# Designing a minibinder against LGR4

A histidine on a helix, next to an aspartate and a leucine, marks this site on the target, the G protein-coupled receptor LGR4. The site also includes a β-strand and its flanking loops. All structures and binding effects described here are predicted by computation, not measured.

Target sequence, possibly a single domain: MYAKSLHNLQRLELADTNIGDKDLRHLANLPKLRTLILENTDITNGGLQHLVKLNNMESLSLKKTKVDNDALVYLRQFPRLEELHLKGTKITLETMYKIQEFAPRCKIKY

Starting 75-residue minibinder: MKKGIMATLTRTVSPDGTESQTLRIPPVTKEEYERIERELKNDPNVIQLPYHDPDVAPMTASERLAAILEEARRQ

Folding the sequences together gives this model.
């Protein structure tokens, strides 16, 4: 009986909400989460630290968030990442290529 | 036109019998919420959580997310 735990939650769409970094603490115990959409929120690099224990993450959208090149330290910690959306962030093309080097199978939408 | 917060929790069963959940929290106007409510009224796989109207009960983004997650956990 797990209706109260969200233990089967695989997809969470939070686009266009005004959530910030500390709000992501609520997501730390979603063990099956594969897809997280944070487009157009107030997330910065520091928010990503709350997500690094989500080991099943396959798709992450950070479009139009405040993340920049310093997000690299957290983005490398997602072992199953297959898709990453970075359009509208402060991440430079040079950093995008660095991400591609450690995640060669990840489709980066830049 | 002010947009409030709606949340839907959708239960999906994959062909192999695996259950999963999707939680969507889009900003919507009250009119959009009511239209969606009518469309989803009898769908047994979708739970639509109560509309959070910013004009009636202003909440910080943090308070809204926490409340939605708590309500979804009760479903």
């Amino acid at each position: 009986m797990y209706a109260k735990s969200l233990h089967n939650l695989q997809r969470l769409e939070l686009a266009d909400t005004n959530i910030g970094d500390k709000d992501l603490r609520h997501l730390a115990n979603l063990p099956k989460l594969r897809t997280l959409i944070l487009e157009n929120t107030d997330i910065t690099n520091g928010g990503l630290q709350h997500l690094v224990k989500l080991n099943n993450m396959e798709s992450l959208s950070l479009k139009k968030t405040k993340v920049d090149n310093d997000a690299l330290v957290y983005l490398r910690q997602f072992p199953r990442l297959e898709e990453l959306h970075l359009k509208g962030t402060k991440i430079t093309l040079e950093t995008m290529y660095k991400i591609q080097e450690f995640a060669p199978r990840c489709k980066i939408k830049y | 036109m002010k947009k409030g917060i709606m949340a839907t929790l959708t239960r999906t069963v994959s062909p192999d019998g695996t259950e999963s959940q999707t939680l969507r929290i889009p900003p919507v106007t009250k009119e959009e919420y009511e239209r969606i409510e009518r469309e989803l009224k009898n769908d047994p796989n979708v739970i639509q959580l109560p509309y959070h109207d910013p004009d009636v009960a202003p909440m910080t983004a943090s308070e809204r997310l926490a409340a939605i997650l708590e309500e979804a956990r009760r479903q």

The binder's second strand pairs with the target backbone around Arg11 and Glu13. Its second helix lies across the target's Ile19, Asp23, Leu6 and that histidine, His26. Each candidate is made from, and compared with, the best design so far.

## 1. E19H/L23Y/R73W

The predicted effect of E19H/L23Y/R73W is strongly negative, so the starting design stays. Binder Leu23 normally rests against target Leu9 and Leu12, and tyrosine may be too bulky there. The candidate has no reliable modelled placement, however, and any of the substitutions could be responsible.

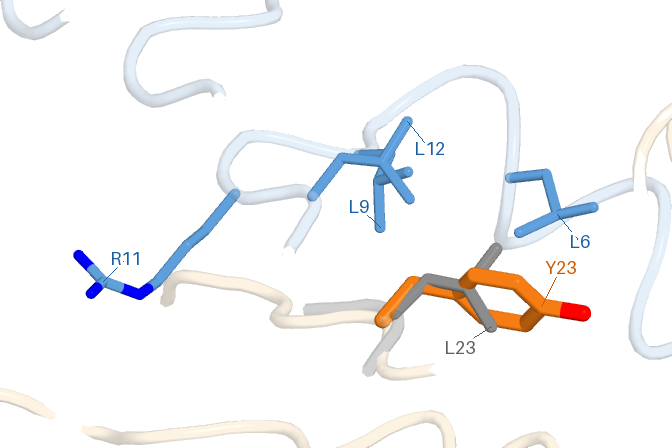
L23Y beside target Leu6, Leu9, Arg11 and Leu12, with the old side chain gray, the new one orange and target residues blue. Dashes in these pictures mark polar contacts in a single prediction; the discussion ignores those that don't recur across predictions.

## 2. Q21T/L69V/R74M

With Q21T/L69V/R74M, predicted affinity is about unchanged, and nothing is kept. The binder shifts, and Thr21 loses the backbone hydrogen bond to target Asn8 while reaching Ser5. Val69 still touches the target's His26 and adds Asn29, whereas Met74 makes no lasting contact. Gains and losses may cancel.

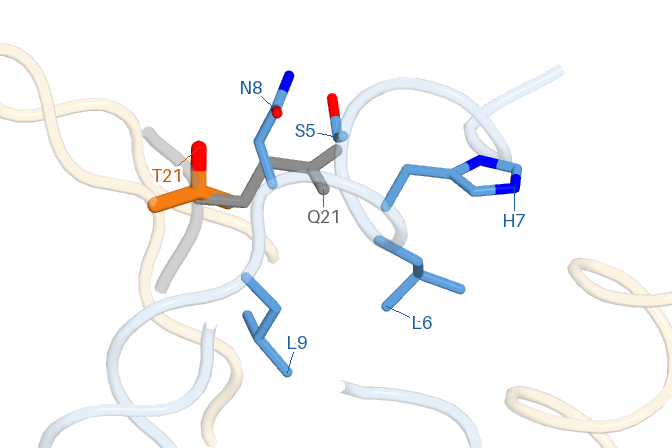
Q21T near target Ser5, Asn8 and Leu9.

## 3. K41R/A66P

Predicted affinity rises sharply with K41R/A66P, which becomes the best design so far. Binder Ala66 only grazes target His26, but proline's ring sits against it. Nearby, binder Thr60 gains a hydrogen bond to target Asn18, and binder Ala61 meets target Thr17. Position 41 stays off the interface, making proline the likelier cause, though this pair cannot establish that.

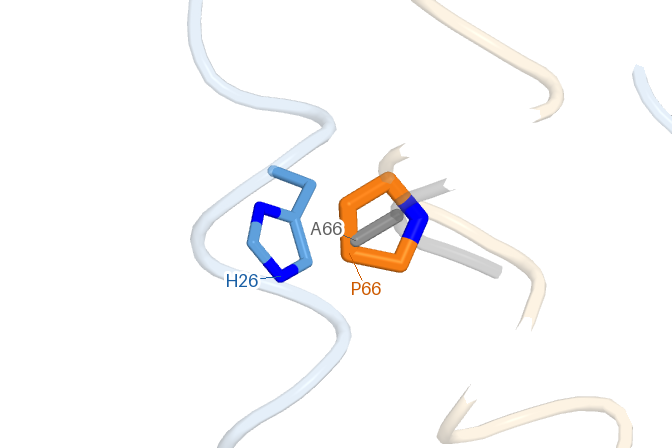
A66P next to target His26.

## 4. L65F

L65F is predicted to bind much worse and is set aside. Binder Leu65 contacts target Ile19, while the larger phenylalanine also reaches Leu14, Asp23, His26 and Leu27. These broader contacts do not explain the loss.

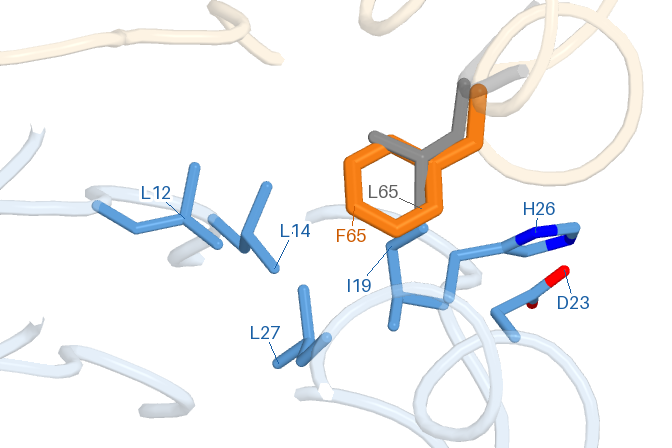
L65F among target Leu14, Ile19, Asp23, His26 and Leu27.

## 5. L23Q/A61V/Q75F

Predicted affinity decreases with L23Q/A61V/Q75F, and the candidate is dropped. Binder Gln23 keeps the strand pairing but puts a polar amide against target Leu9 and Leu12. Val61 loses the backbone hydrogen bond to target Asn18, and Phe75 finds no steady partner. Either of the first two changes could plausibly be costly.

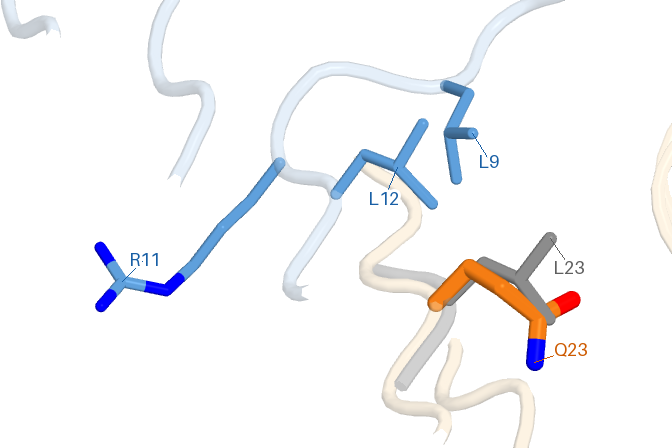
L23Q beside target Leu9, Arg11 and Leu12.

## 6. Q48F

Q48F is predicted to bind better and is carried forward. Neither glutamine nor phenylalanine at this position in the binder's fourth strand stays in contact with the target. The benefit may come through the binder's own fold.

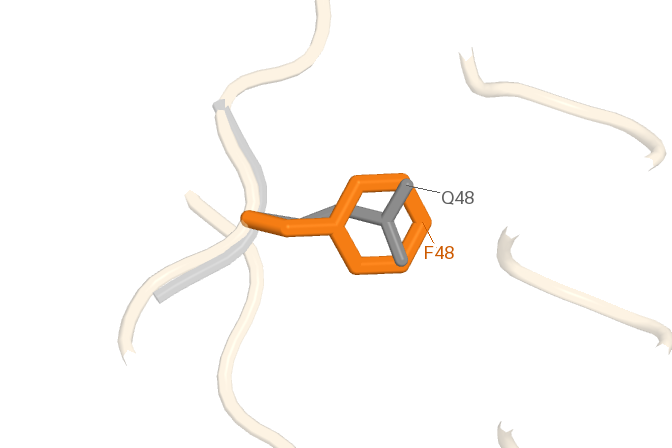
Q48F, with no target residue close enough to draw.

## 7. V56E

V56E leaves predicted affinity essentially level and is not retained. This binder loop position has no persistent target contact before or after, which may be why it tolerates a charge.

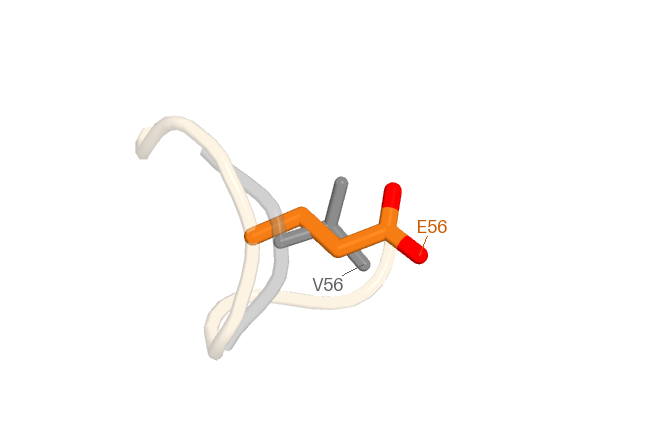
V56E, with no target residue near enough to show.

## 8. A61V/L69Y/R73H

For A61V/L69Y/R73H the predicted effect is negative, so the best design so far stands. Binder Tyr69 extends from target His26 to Leu27, while Val61 and His73 keep their predecessors' contacts. However, binder Leu65 loses target Ile19, and binder Pro66 loses target His26. Added bulk at 61 or 69 may unseat the helix.

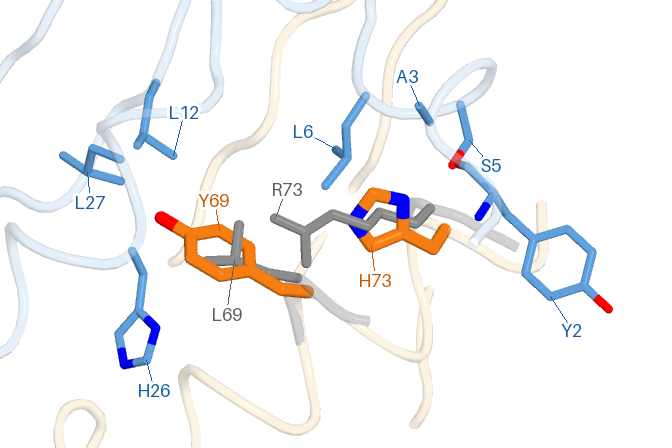
L69Y/R73H near target Leu6, His26 and Leu27.

## 9. L65E

Predicted affinity falls steeply with L65E, which is discarded. No dependable complex emerges from the modelling. The substitution replaces a hydrophobic contact to target Ile19 with a carboxylate, which would probably be costly to bury and repelled by target Asp23.

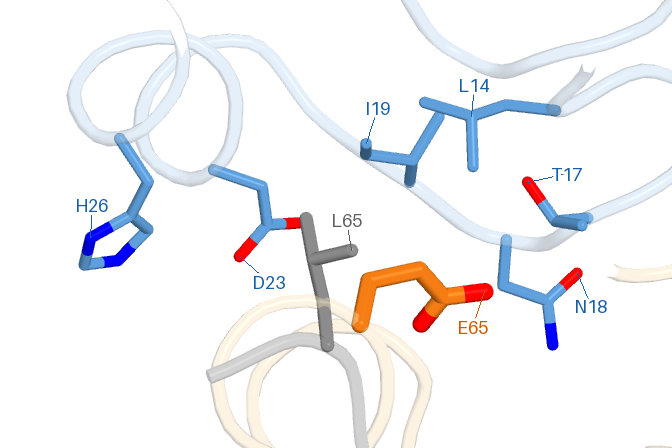
L65E near target Leu14, Ile19, Asp23 and His26.

## 10. A61P/L65M/A72N

A61P/L65M/A72N is predicted to bind far worse and is not kept. Binder Pro61, which has no backbone NH, loses the hydrogen bond to target Asn18 and the contact with Ile19. Binder Thr60 also lets go of target Asn18. Met65 reaches further, to target Asp23 and Leu27, and Asn72 bonds to the backbone of target Lys4 and Leu6. These gains apparently cannot offset the disruption where the helix begins.

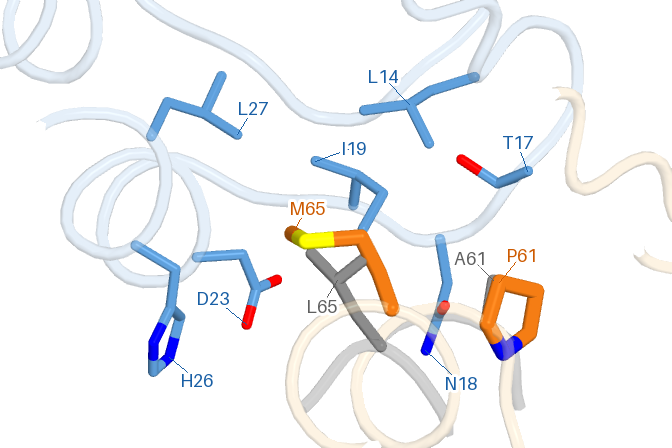
L65M/A61P near target Thr17, Asn18, Ile19, Asp23 and Leu27.

## 11. Q21N/R24K/R73I

Q21N/R24K/R73I brings a large decrease in predicted affinity and is dropped. Binder Asn21 preserves the strand pairing, and Ile73 spreads over the target's N-terminal residues. Lys24, though, lacks arginine's salt bridge to target Glu13, and binder Ala72 leaves target Leu6. The missing salt bridge is a plausible cause, but it is not tested alone.

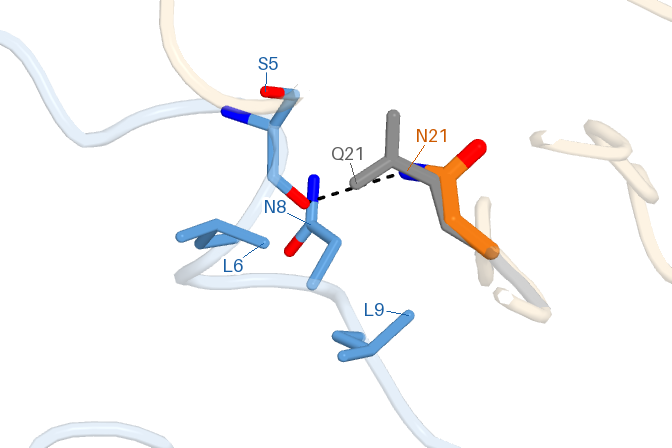
Q21N beside target Ser5, Asn8 and Leu9.

## 12. P50K/H52Q/L65F

Predicted affinity increases with P50K/H52Q/L65F, making it the best design so far. Binder positions 50 and 52 remain off the interface. Phe65 spans target Leu14, Ile19, Asp23, His26 and Leu27, just as in candidate 4, where the predicted effect was strongly negative. The binder now also carries Phe48, Lys50 and Gln52, which may help it accommodate the ring. The target contacts do not account for the reversal.

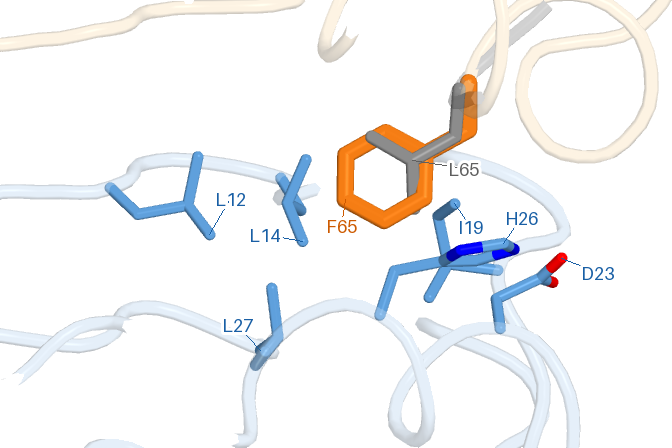
L65F surrounded by target Leu14, Ile19, Asp23, His26 and Leu27.

## 13. E19K/I25V

The predicted effect of E19K/I25V is neutral, and neither substitution is adopted. Binder Val25 keeps isoleucine's backbone bond to target Glu13 and its contact with Leu14, so a smaller branched side chain seems adequate. Lys19 gives up only a faint touch on target Asn8.

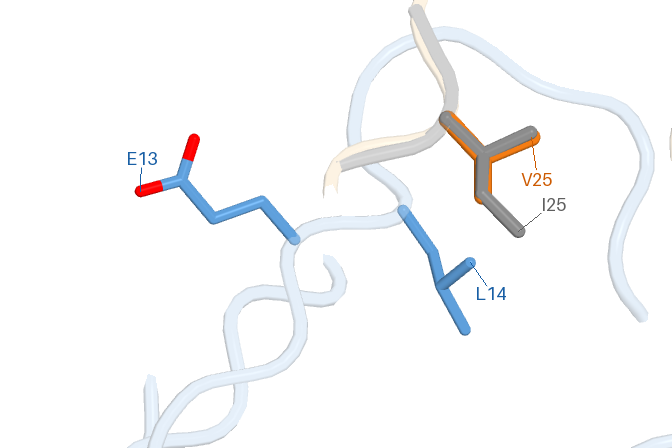
I25V beside target Glu13 and Leu14.

## 14. P66A

With P66A, predicted affinity falls, so proline stays. Alanine only brushes target His26. Binder Thr60 loses target Asn18, and binder Ala61 loses target Thr17, undoing the gains of candidate 3. This single reversion supports a role for proline, probably both in covering the histidine and in positioning the start of the helix.

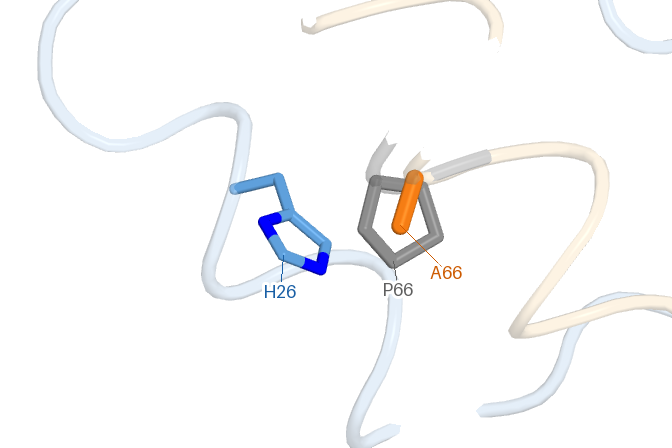
P66A next to target His26.

## 15. I25H/A61Q

I25H/A61Q has a strongly negative predicted effect and is set aside. Binder His25 keeps the existing contacts but brings a polar ring against target Leu14. Gln61 retains target Thr17 while losing Ile19 and the hydrogen bond to Asn18. Every candidate that replaces Ala61 is predicted to bind worse, which suggests limited room, though each has other substitutions too.

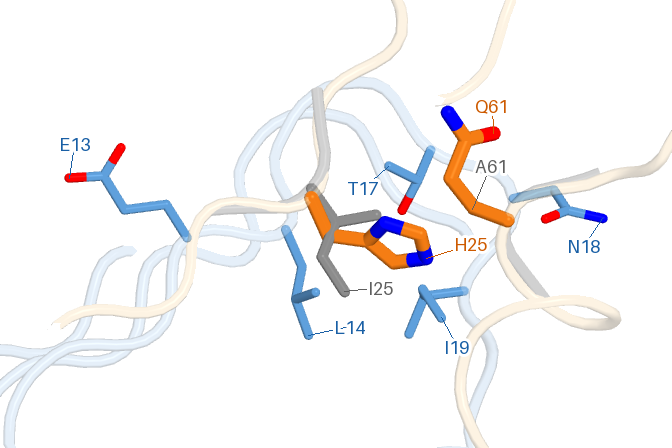
I25H/A61Q near target Glu13, Leu14, Thr17, Asn18 and Ile19.

## 16. Q21Y/R73E

Q21Y/R73E is predicted to bind about equally well and is not carried forward. Binder Tyr21 keeps the backbone pairing and adds contacts with target Lys4 and Ser5. Glu73 touches target Leu6, as arginine does. The extra aromatic surface brings no evident net benefit.

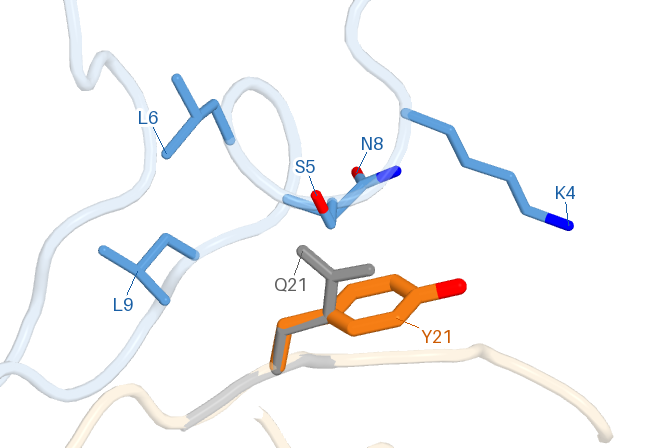
Q21Y near target Lys4, Ser5, Asn8 and Leu9.

## 17. Q21A/T60S

Predicted affinity falls a long way with Q21A/T60S, and the candidate is dropped. The binder strand slips by two residues, so Ala21 pairs with target Arg11 and Glu13, the former partners of binder Leu23. Ser60 keeps its hydroxyl but no longer holds target Asn18. Either smaller side chain could be behind the shift.

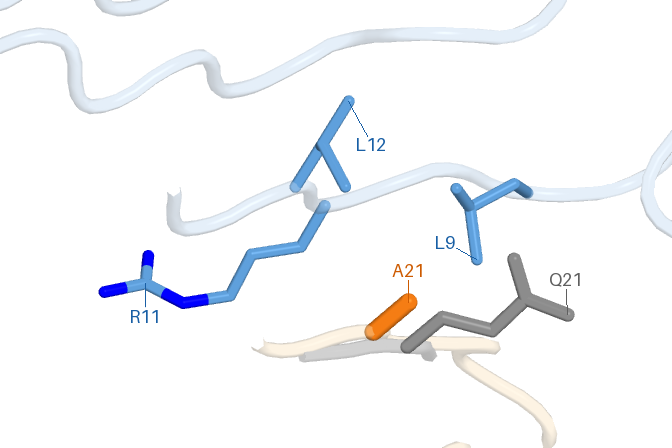
Q21A near target Leu9, Arg11 and Leu12, with the old binder laid onto the new pose.

## 18. R73E

R73E makes little difference to predicted affinity, so arginine remains. Binder Glu73 still lies against target Leu6, although binder Gln75 loses a backbone hydrogen bond to target Lys4. The sign of the charge at 73 seems unimportant.

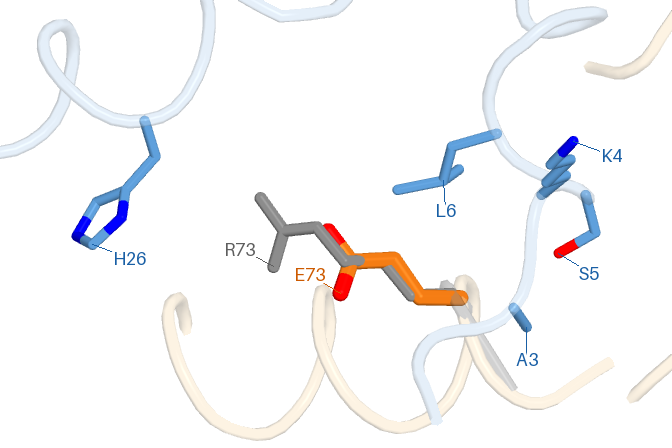
R73E near target Lys4, Ser5 and Leu6.

## The best design and what the target favors

Candidate 12 is the overall best. It carries K41R/Q48F/P50K/H52Q/L65F/A66P, has a confidently modelled interface and is predicted to bind far better than the starting design.

Final sequence: MKKGIMATLTRTVSPDGTESQTLRIPPVTKEEYERIERELRNDPNVIFLKYQDPDVAPMTASERFPAILEEARRQ

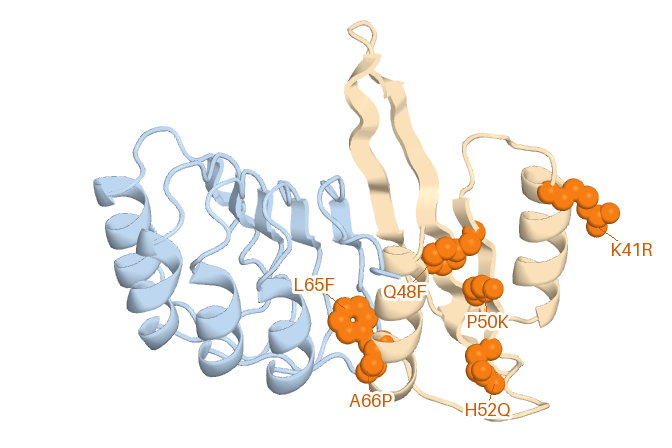
The final complex, with the target pale blue, the binder pale orange and side chains that differ from the start as orange spheres.

The predictions favor a binder strand paired in register with the target from Asn8 to Glu13. Along it, they favor aliphatic side chains at binder positions 23 and 25, facing target Leu12 and Leu14, and Arg24 for the salt bridge to target Glu13.

Around the helix, they favor binder Thr60 and a small Ala61 at target Asn18, and Pro66 against target His26. Position 65 needs a hydrophobic side chain, with phenylalanine favored only alongside the off-interface substitutions at 48, 50 and 52. Positions 56 and 73 tolerate glutamate.

The predictions argue against a negative charge at 65 and against removing Pro66. Less certainly, because the evidence comes from combined substitutions, they disfavor polar or aromatic side chains at 23 and 25, anything larger than alanine at 61, and trimming 21 and 60 together.